The target is an autoinducer synthetase family protein from Micavibrio aeruginosavorus, or possibly one domain of it. Its binding site spans helices, strands and loops, mixing arginines and lysines with nonpolar patches.

Target sequence: MVVAVSIENAHEYGDIIPSIYRLRHQAFQVRQSYDVPFYKGMEYDVYDTPATTYLACRDESGVVRGCTRLFPTTRPYMIENLWPNAVTSMSLPHAEDIWECSRFCIDKNQSVHIRRKIHGELLTAFLEFGLENNISWMIGVMTPPIWKAVFIRSGWPIEFLGPIHQLNEREGILVGKIDINKKILTSVREKFGVQGSVFEENNAKQERKRA

Starting design, a helical minibinder of 94 residues: MSLEKFFYENLKNKGYDKKDIELANSDAENMFGGLEEAETKEEKKEEAEDIIEVFKKFIPKEGLKDLLEDLDLYKGDNSEPKEILKEFLKEILK

In silico complex, binder last:
């Protein structure tokens, strides 16, 4: 199950924000060329703001084992500040219906089965959140193999907004257009065997209705 | 031991560059998950080929040869995924 967390509701979820930042620290240490800051085993940057929404999967102990970050393009966002030249096929977006996604990660110390379950839940959550909030597409940045494994192989076609942007001898990134629509939601749910809403809040409403 | 952990530990113990191993594992992370959860042989082949292409980018040919030779030592329950990975390693080392 997934929670959507922002400044408005973080107080409802205990230490979920620090737990997100600890998972990001684990996942992105190797990617130091992304200019990834950290403090006391937590990774966060200037785009972790009151305008930010996180999608997070927690284990039974409440520890975040998968997450991603969503940020409105109506504010200065990471891709336009760090890699404006990686987008060559269009102007950098600034619109209410276009958000940035970043920091997609899953705890690699979890079993393959659990990691696969979290993968499907997070992709479904992207689509549910986007449709609920009238988001047409999200702009994202990842390495080519991560794009392929996370999105494309999951039945989610991606349009790349420029050629590979080389960060250093070892690492290149692609900026992609992640379309949000019901057809893709259906495909992703089928691929991962996901039934109904993945959001805890929606299931909590169902449980209260029965109580 | 997973195939993902075997790849990491095998290369690490042979002294290949730590940053290259970590980047390869990071890029291939979800492909290993897909390989182990795949239901058809064709799906397993697609994931395995992608994994080998990722490692080929970061790991020198000698490290790929070491992996190929040492995969017979892998004792996990993933014998079909293991054999498919060996096939792609043989192919790129021709």

Every structure and outcome here is computed, and none is measured. Each candidate carries one mutation in the binder and is compared with the baseline, the best design so far.

The binder's Ser26, in helix 2, hydrogen-bonds to target Arg31. Would leucine in place of Ser26 change predicted binding?

Result: Yes, it is predicted to be far weaker. Leucine rests against Arg31 without the hydrogen bond, and binder Asp17, Asp20 and Leu23 lose contacts with target Arg170. That wider disturbance may account for the drop.

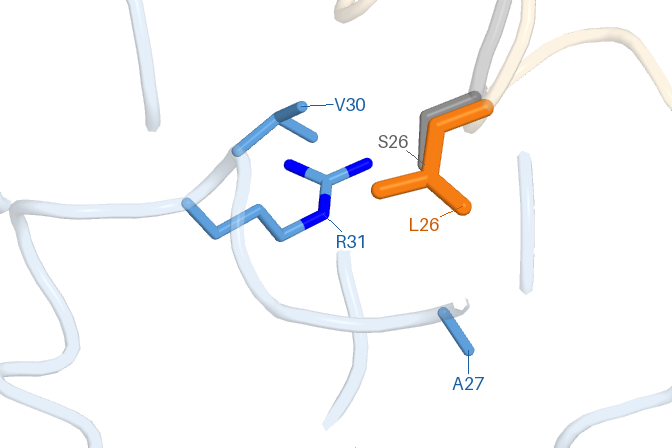
Leucine in place of Ser26 near target Ala27, Val30 and Arg31, with the old side chain gray, the new one orange and target residues blue. Throughout, dashed lines are the polar contacts of just the one model drawn; the description keeps to bonds found in a majority of the models.

In helix 3, binder Val54 lies against target Pro145. Is it true that phenylalanine in place of Val54 gives poorer predicted binding?

Result: Yes, far poorer. The complex can no longer be modelled with confidence, so the new contacts are unknown. The ring may be too bulky here.

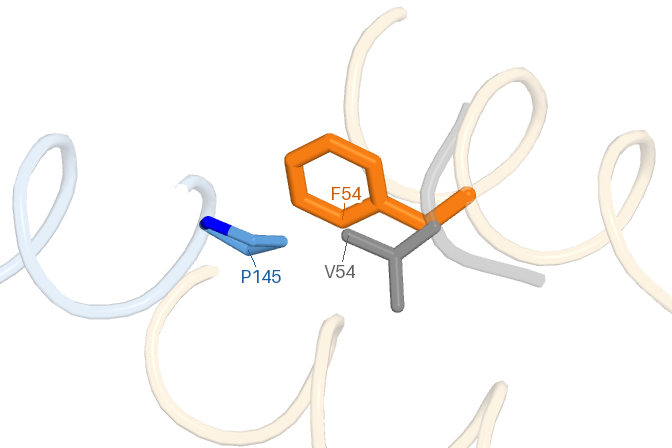
Phenylalanine in place of Val54, with target Pro145.

Binder Glu22, in helix 2, touches target Val30. Does tryptophan in place of Glu22 give the target a stronger predicted partner?

Result: No, a weaker one is predicted. Tryptophan reaches target Ala27, Val30 and Arg31, but binder Leu23 leaves Val30, and Asp17 and Asp20 lose contacts with target Arg170. The large ring seems to displace its neighbours.

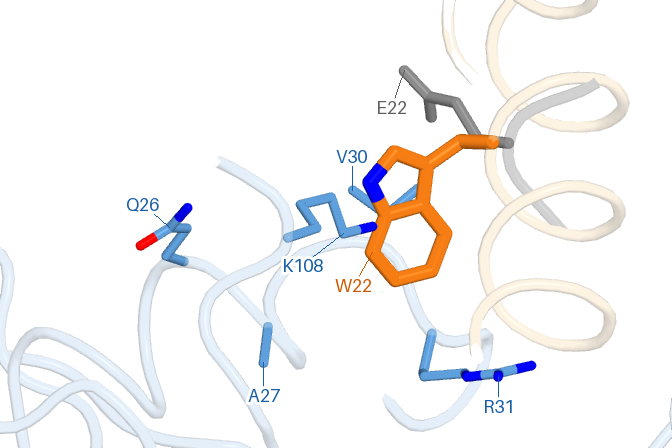
Tryptophan in place of Glu22, near target Ala27, Val30 and Arg31.

Binder Asp27, in helix 2, forms a salt bridge with target Arg31, hydrogen-bonds to Thr143 and touches Pro145. Would asparagine in place of Asp27 make any difference?

Result: Yes, predicted binding is much weaker. Asparagine keeps the Thr143 and Pro145 contacts, but the salt bridge goes, along with several binder contacts to target Arg170. Since the side chains are similar in shape, the negative charge is probably what matters.

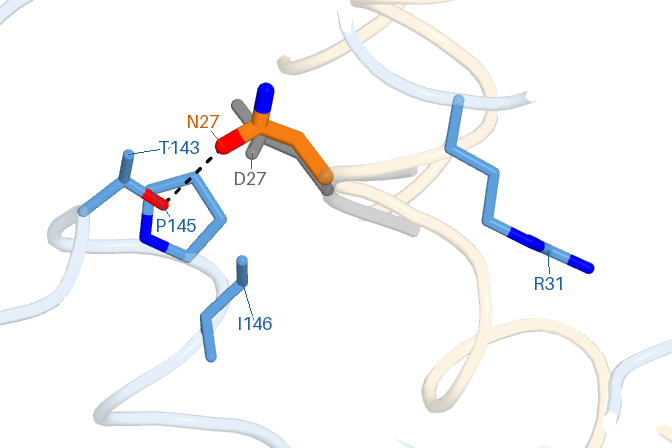
Asparagine in place of Asp27, with target Arg31, Thr143 and Pro145.

Binder Leu23, also in helix 2, nestles among target Val30, Arg31, Arg170 and Glu171. Is methionine in place of Leu23 expected to bind more poorly?

Result: Yes, the prediction is poorer. Methionine keeps the other partners but misses Arg170, with which binder Asp17 and Asp20 also lose contacts. Branched leucine may fill this space better than a flexible, linear chain.

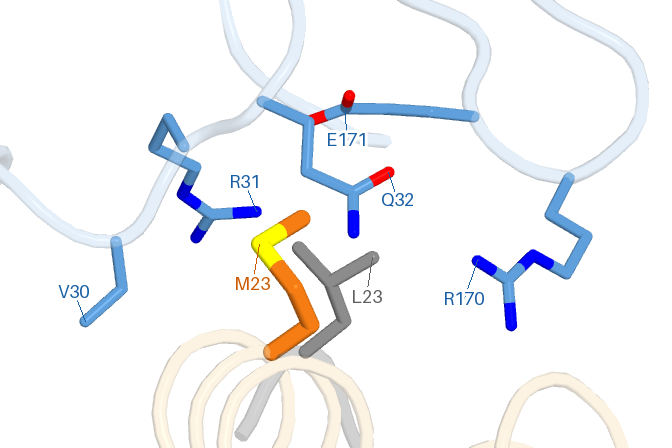
Methionine in place of Leu23, among target Val30, Arg31, Arg170 and Glu171.

Binder Gly34, in helix 2, only grazes target Arg116. Does alanine in place of Gly34 make a stronger predicted partner?

Result: Yes, it is predicted to be stronger, and this candidate becomes the baseline. Alanine also just grazes Arg116, so contacts do not explain the gain. It favors helices more than glycine does and may steady helix 2.

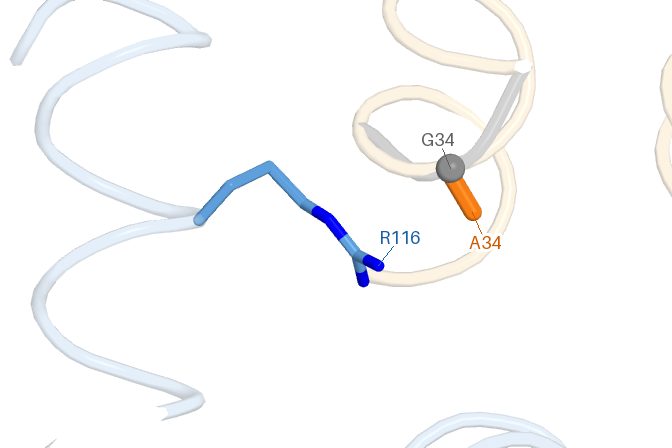
Alanine in place of Gly34, beside target Arg116.

Binder Met31, in helix 2, covers target Pro145 and Ala149. Would isoleucine in place of Met31 alter predicted binding?

Result: Yes, predicted binding weakens. Isoleucine hardly reaches either residue, and some binder contacts with target Val30 and Arg170 disappear. Methionine's greater length probably suits this patch.

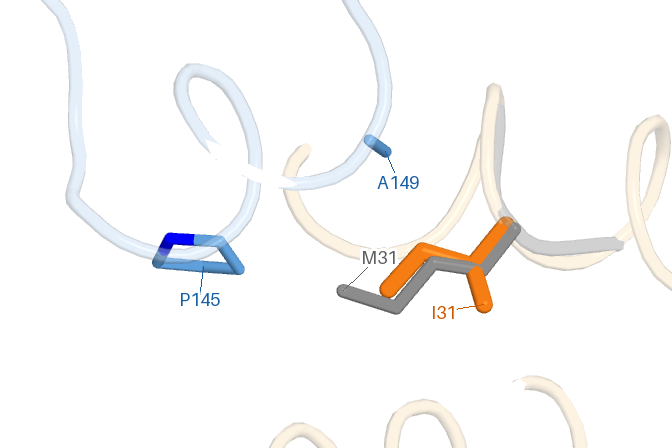
Isoleucine in place of Met31, with target Pro145 and Ala149.

Next door, binder Asn30 touches target Val150. Is it true that tyrosine in place of Asn30 lowers predicted affinity?

Result: No, predicted affinity rises, and the baseline now carries both Ala34 and Tyr30. Tyrosine meets target Phe104, Ile106, Ile146 and Val150, a nonpolar pocket that likely welcomes an aromatic ring. Binder Glu4 gains a salt bridge with target Lys108, while Asp20 loses some contact with target Arg170.

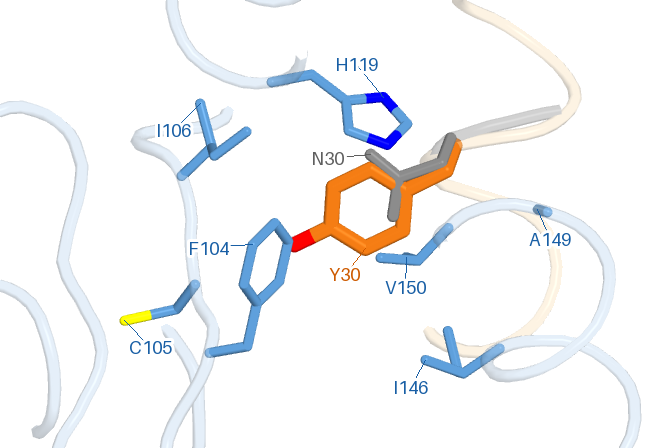
Tyrosine in place of Asn30, among target Phe104, Ile106, Ile146 and Val150.

With the binder's tyrosine in that pocket, does lysine in place of Tyr30 give a stronger predicted partner?

Result: No, a far weaker one is predicted. Lysine touches only target Ala149 and Val150, and binder Glu4 loses its salt bridges, though others form elsewhere. A slim, charged chain is probably a poor filling for the pocket.

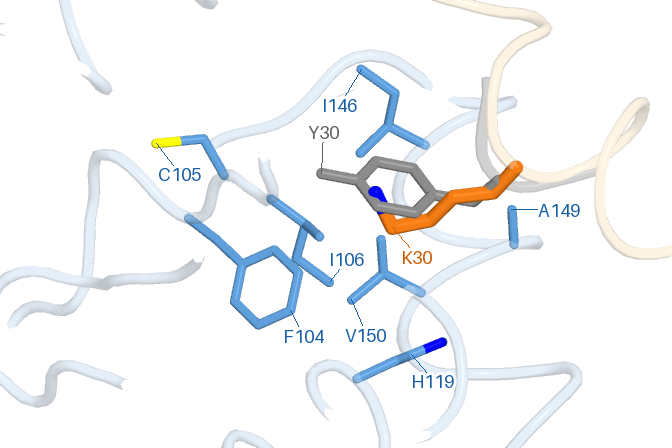
Lysine in place of Tyr30, near target Phe104, Ile106, Ala149 and Val150.

Binder Lys19, in helix 2, hydrogen-bonds to the backbone of target Val30 and touches Arg170. Would arginine in place of Lys19 shift predicted binding?

Result: No, it is predicted to be essentially unchanged, so lysine stays. Arginine keeps the hydrogen bond and trades Arg170 for target Gln32. Either long, basic side chain seems to serve.

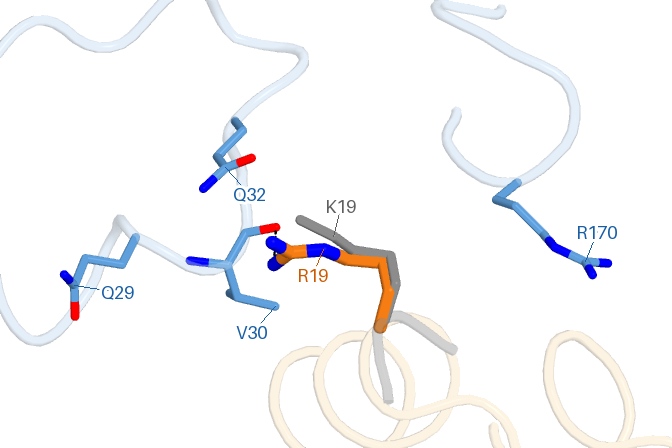
Arginine in place of Lys19, with target Val30, Gln32 and Arg170.

Binder Glu22 still rests on target Val30. Is asparagine in place of Glu22 expected to bind more poorly?

Result: No, predicted binding is comparable, and the baseline stands. Asparagine keeps the Val30 contact. Given the tryptophan result, modest size may matter more here than charge.

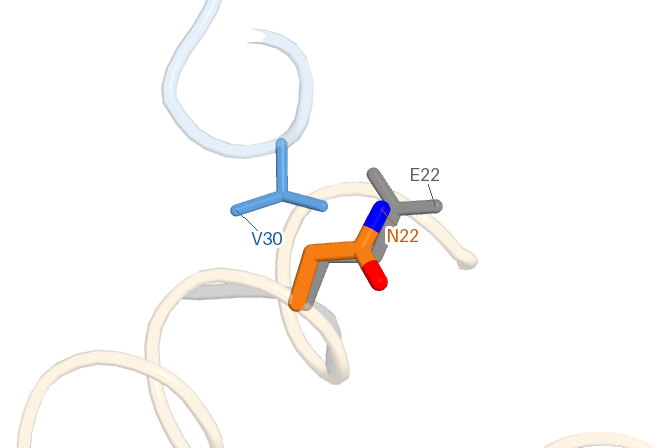
Asparagine in place of Glu22, beside target Val30.

Binder Ser26 retains its hydrogen bond to target Arg31. Does alanine in place of Ser26 make a stronger predicted partner?

Result: No, an equivalent one is predicted, and serine stays. Alanine only brushes Arg31 and nearby target residues. The hydrogen bond appears dispensable, so its loss alone is unlikely to explain leucine's effect.

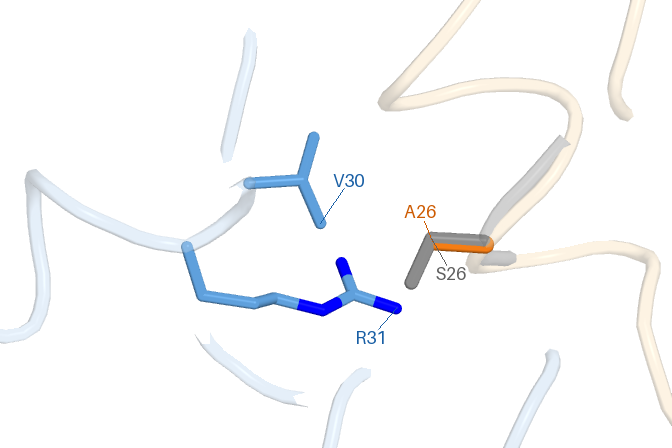
Alanine in place of Ser26, with target Val30 and Arg31.

Binder Asn25, in helix 2, makes only glancing contact with target Lys108. Would valine in place of Asn25 change the prediction?

Result: No, predicted binding is about the same, and the baseline holds. Valine has no lasting target contact, and binder Glu4 and Glu29 let go of Lys108. Those contacts probably contribute little.

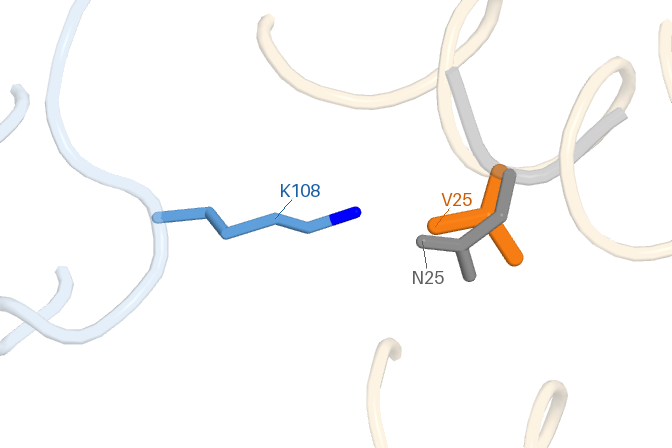
Valine in place of Asn25, near target Lys108.

Back at the binder's serine, hydrogen-bonded to target Arg31, is it true that tryptophan in place of Ser26 weakens predicted binding?

Result: No, predicted binding is comparable, and serine remains. Tryptophan hydrogen-bonds to the backbone of target Ala27 and touches Phe28, Val30, Arg31 and Ile146. Bulk alone therefore seems not to explain leucine's effect either, although leucine was tried on an earlier baseline.

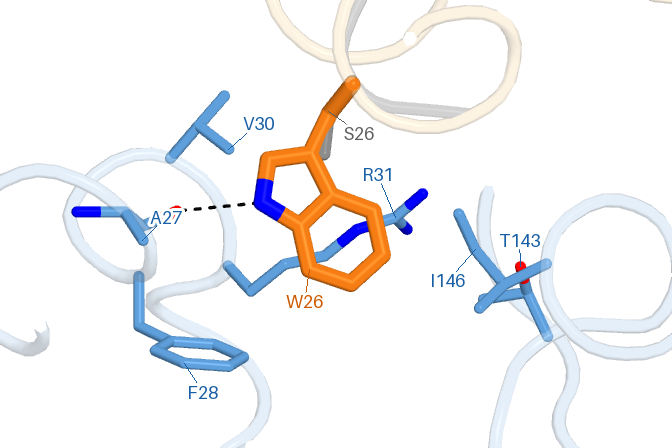
Tryptophan in place of Ser26, among target Ala27, Phe28, Val30, Arg31 and Ile146.

Binder Glu47, in helix 3, forms a salt bridge with target Arg153. Does glutamine in place of Glu47 give a stronger predicted partner?

Result: No, the predicted strength is similar, so glutamate stays. Glutamine scarcely touches Arg153, but binder Glu46 takes up a salt bridge there, which may compensate.

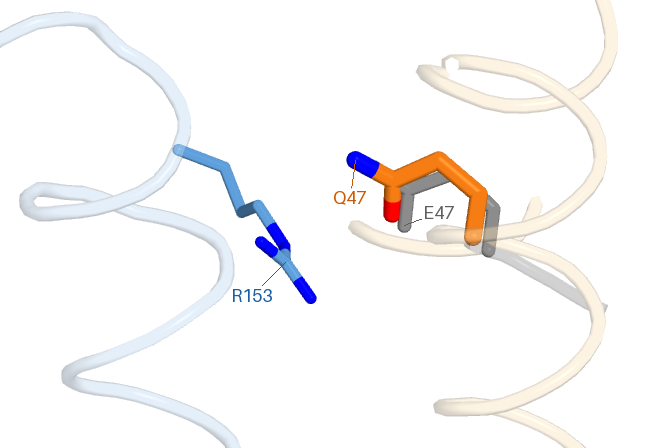
Glutamine in place of Glu47, beside target Arg153.

Binder Tyr30 sits against target Phe104, Ile106, Ile146 and Val150. Would arginine in place of Tyr30 affect predicted binding?

Result: Yes, it is predicted to be weaker, and tyrosine stays. Arginine keeps Phe104 and Val150 but loses both isoleucines. Its flat tip may partly imitate a ring, which could explain why it costs less than lysine.

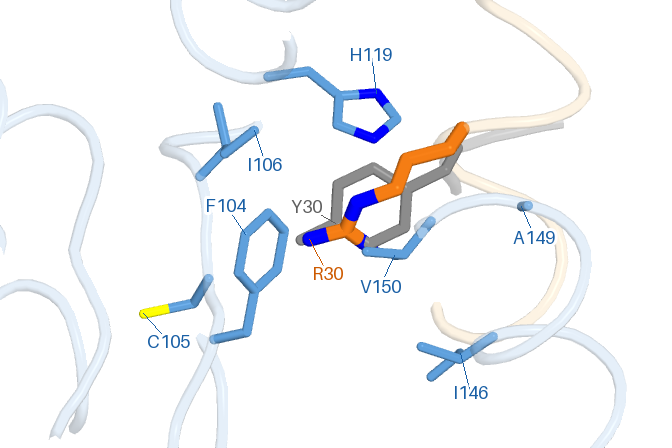
Arginine in place of Tyr30, near target Phe104, Ile106, Ile146 and Val150.

The best design overall carries alanine in place of Gly34 and tyrosine in place of Asn30. It is predicted to bind far better than the starting design, with a confidently modelled interface.

Final sequence: MSLEKFFYENLKNKGYDKKDIELANSDAEYMFGALEEAETKEEKKEEAEDIIEVFKKFIPKEGLKDLLEDLDLYKGDNSEPKEILKEFLKEILK

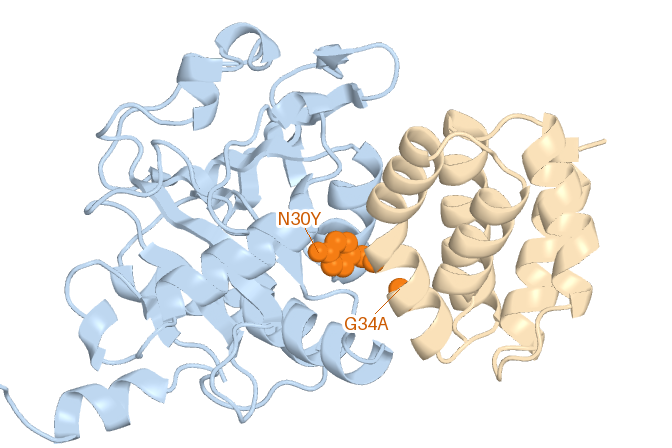
The final complex, with the target pale blue, the binder pale orange and the side chains that differ from the start as orange spheres.

The predictions favor a binder whose helix 2 carries most of the interface. They favor tyrosine at binder position 30 for the target's Phe104 pocket, a negative charge at 27 facing target Arg31, leucine at 23 reaching target Arg170, methionine at 31 over target Pro145 and Ala149, and alanine at 34. Acidic residues in helix 3 meet target Lys148 and Arg153, while binder positions 19, 25 and 47 tolerate the changes tried.

The predictions disfavor positive charge at binder position 30, loss of charge at 27, large rings at 22 or 54, and leucine at 26. Even conservative swaps at 23 and 31 carry a predicted cost, and mutations that loosen the binder's hold on target Arg170 often fare poorly.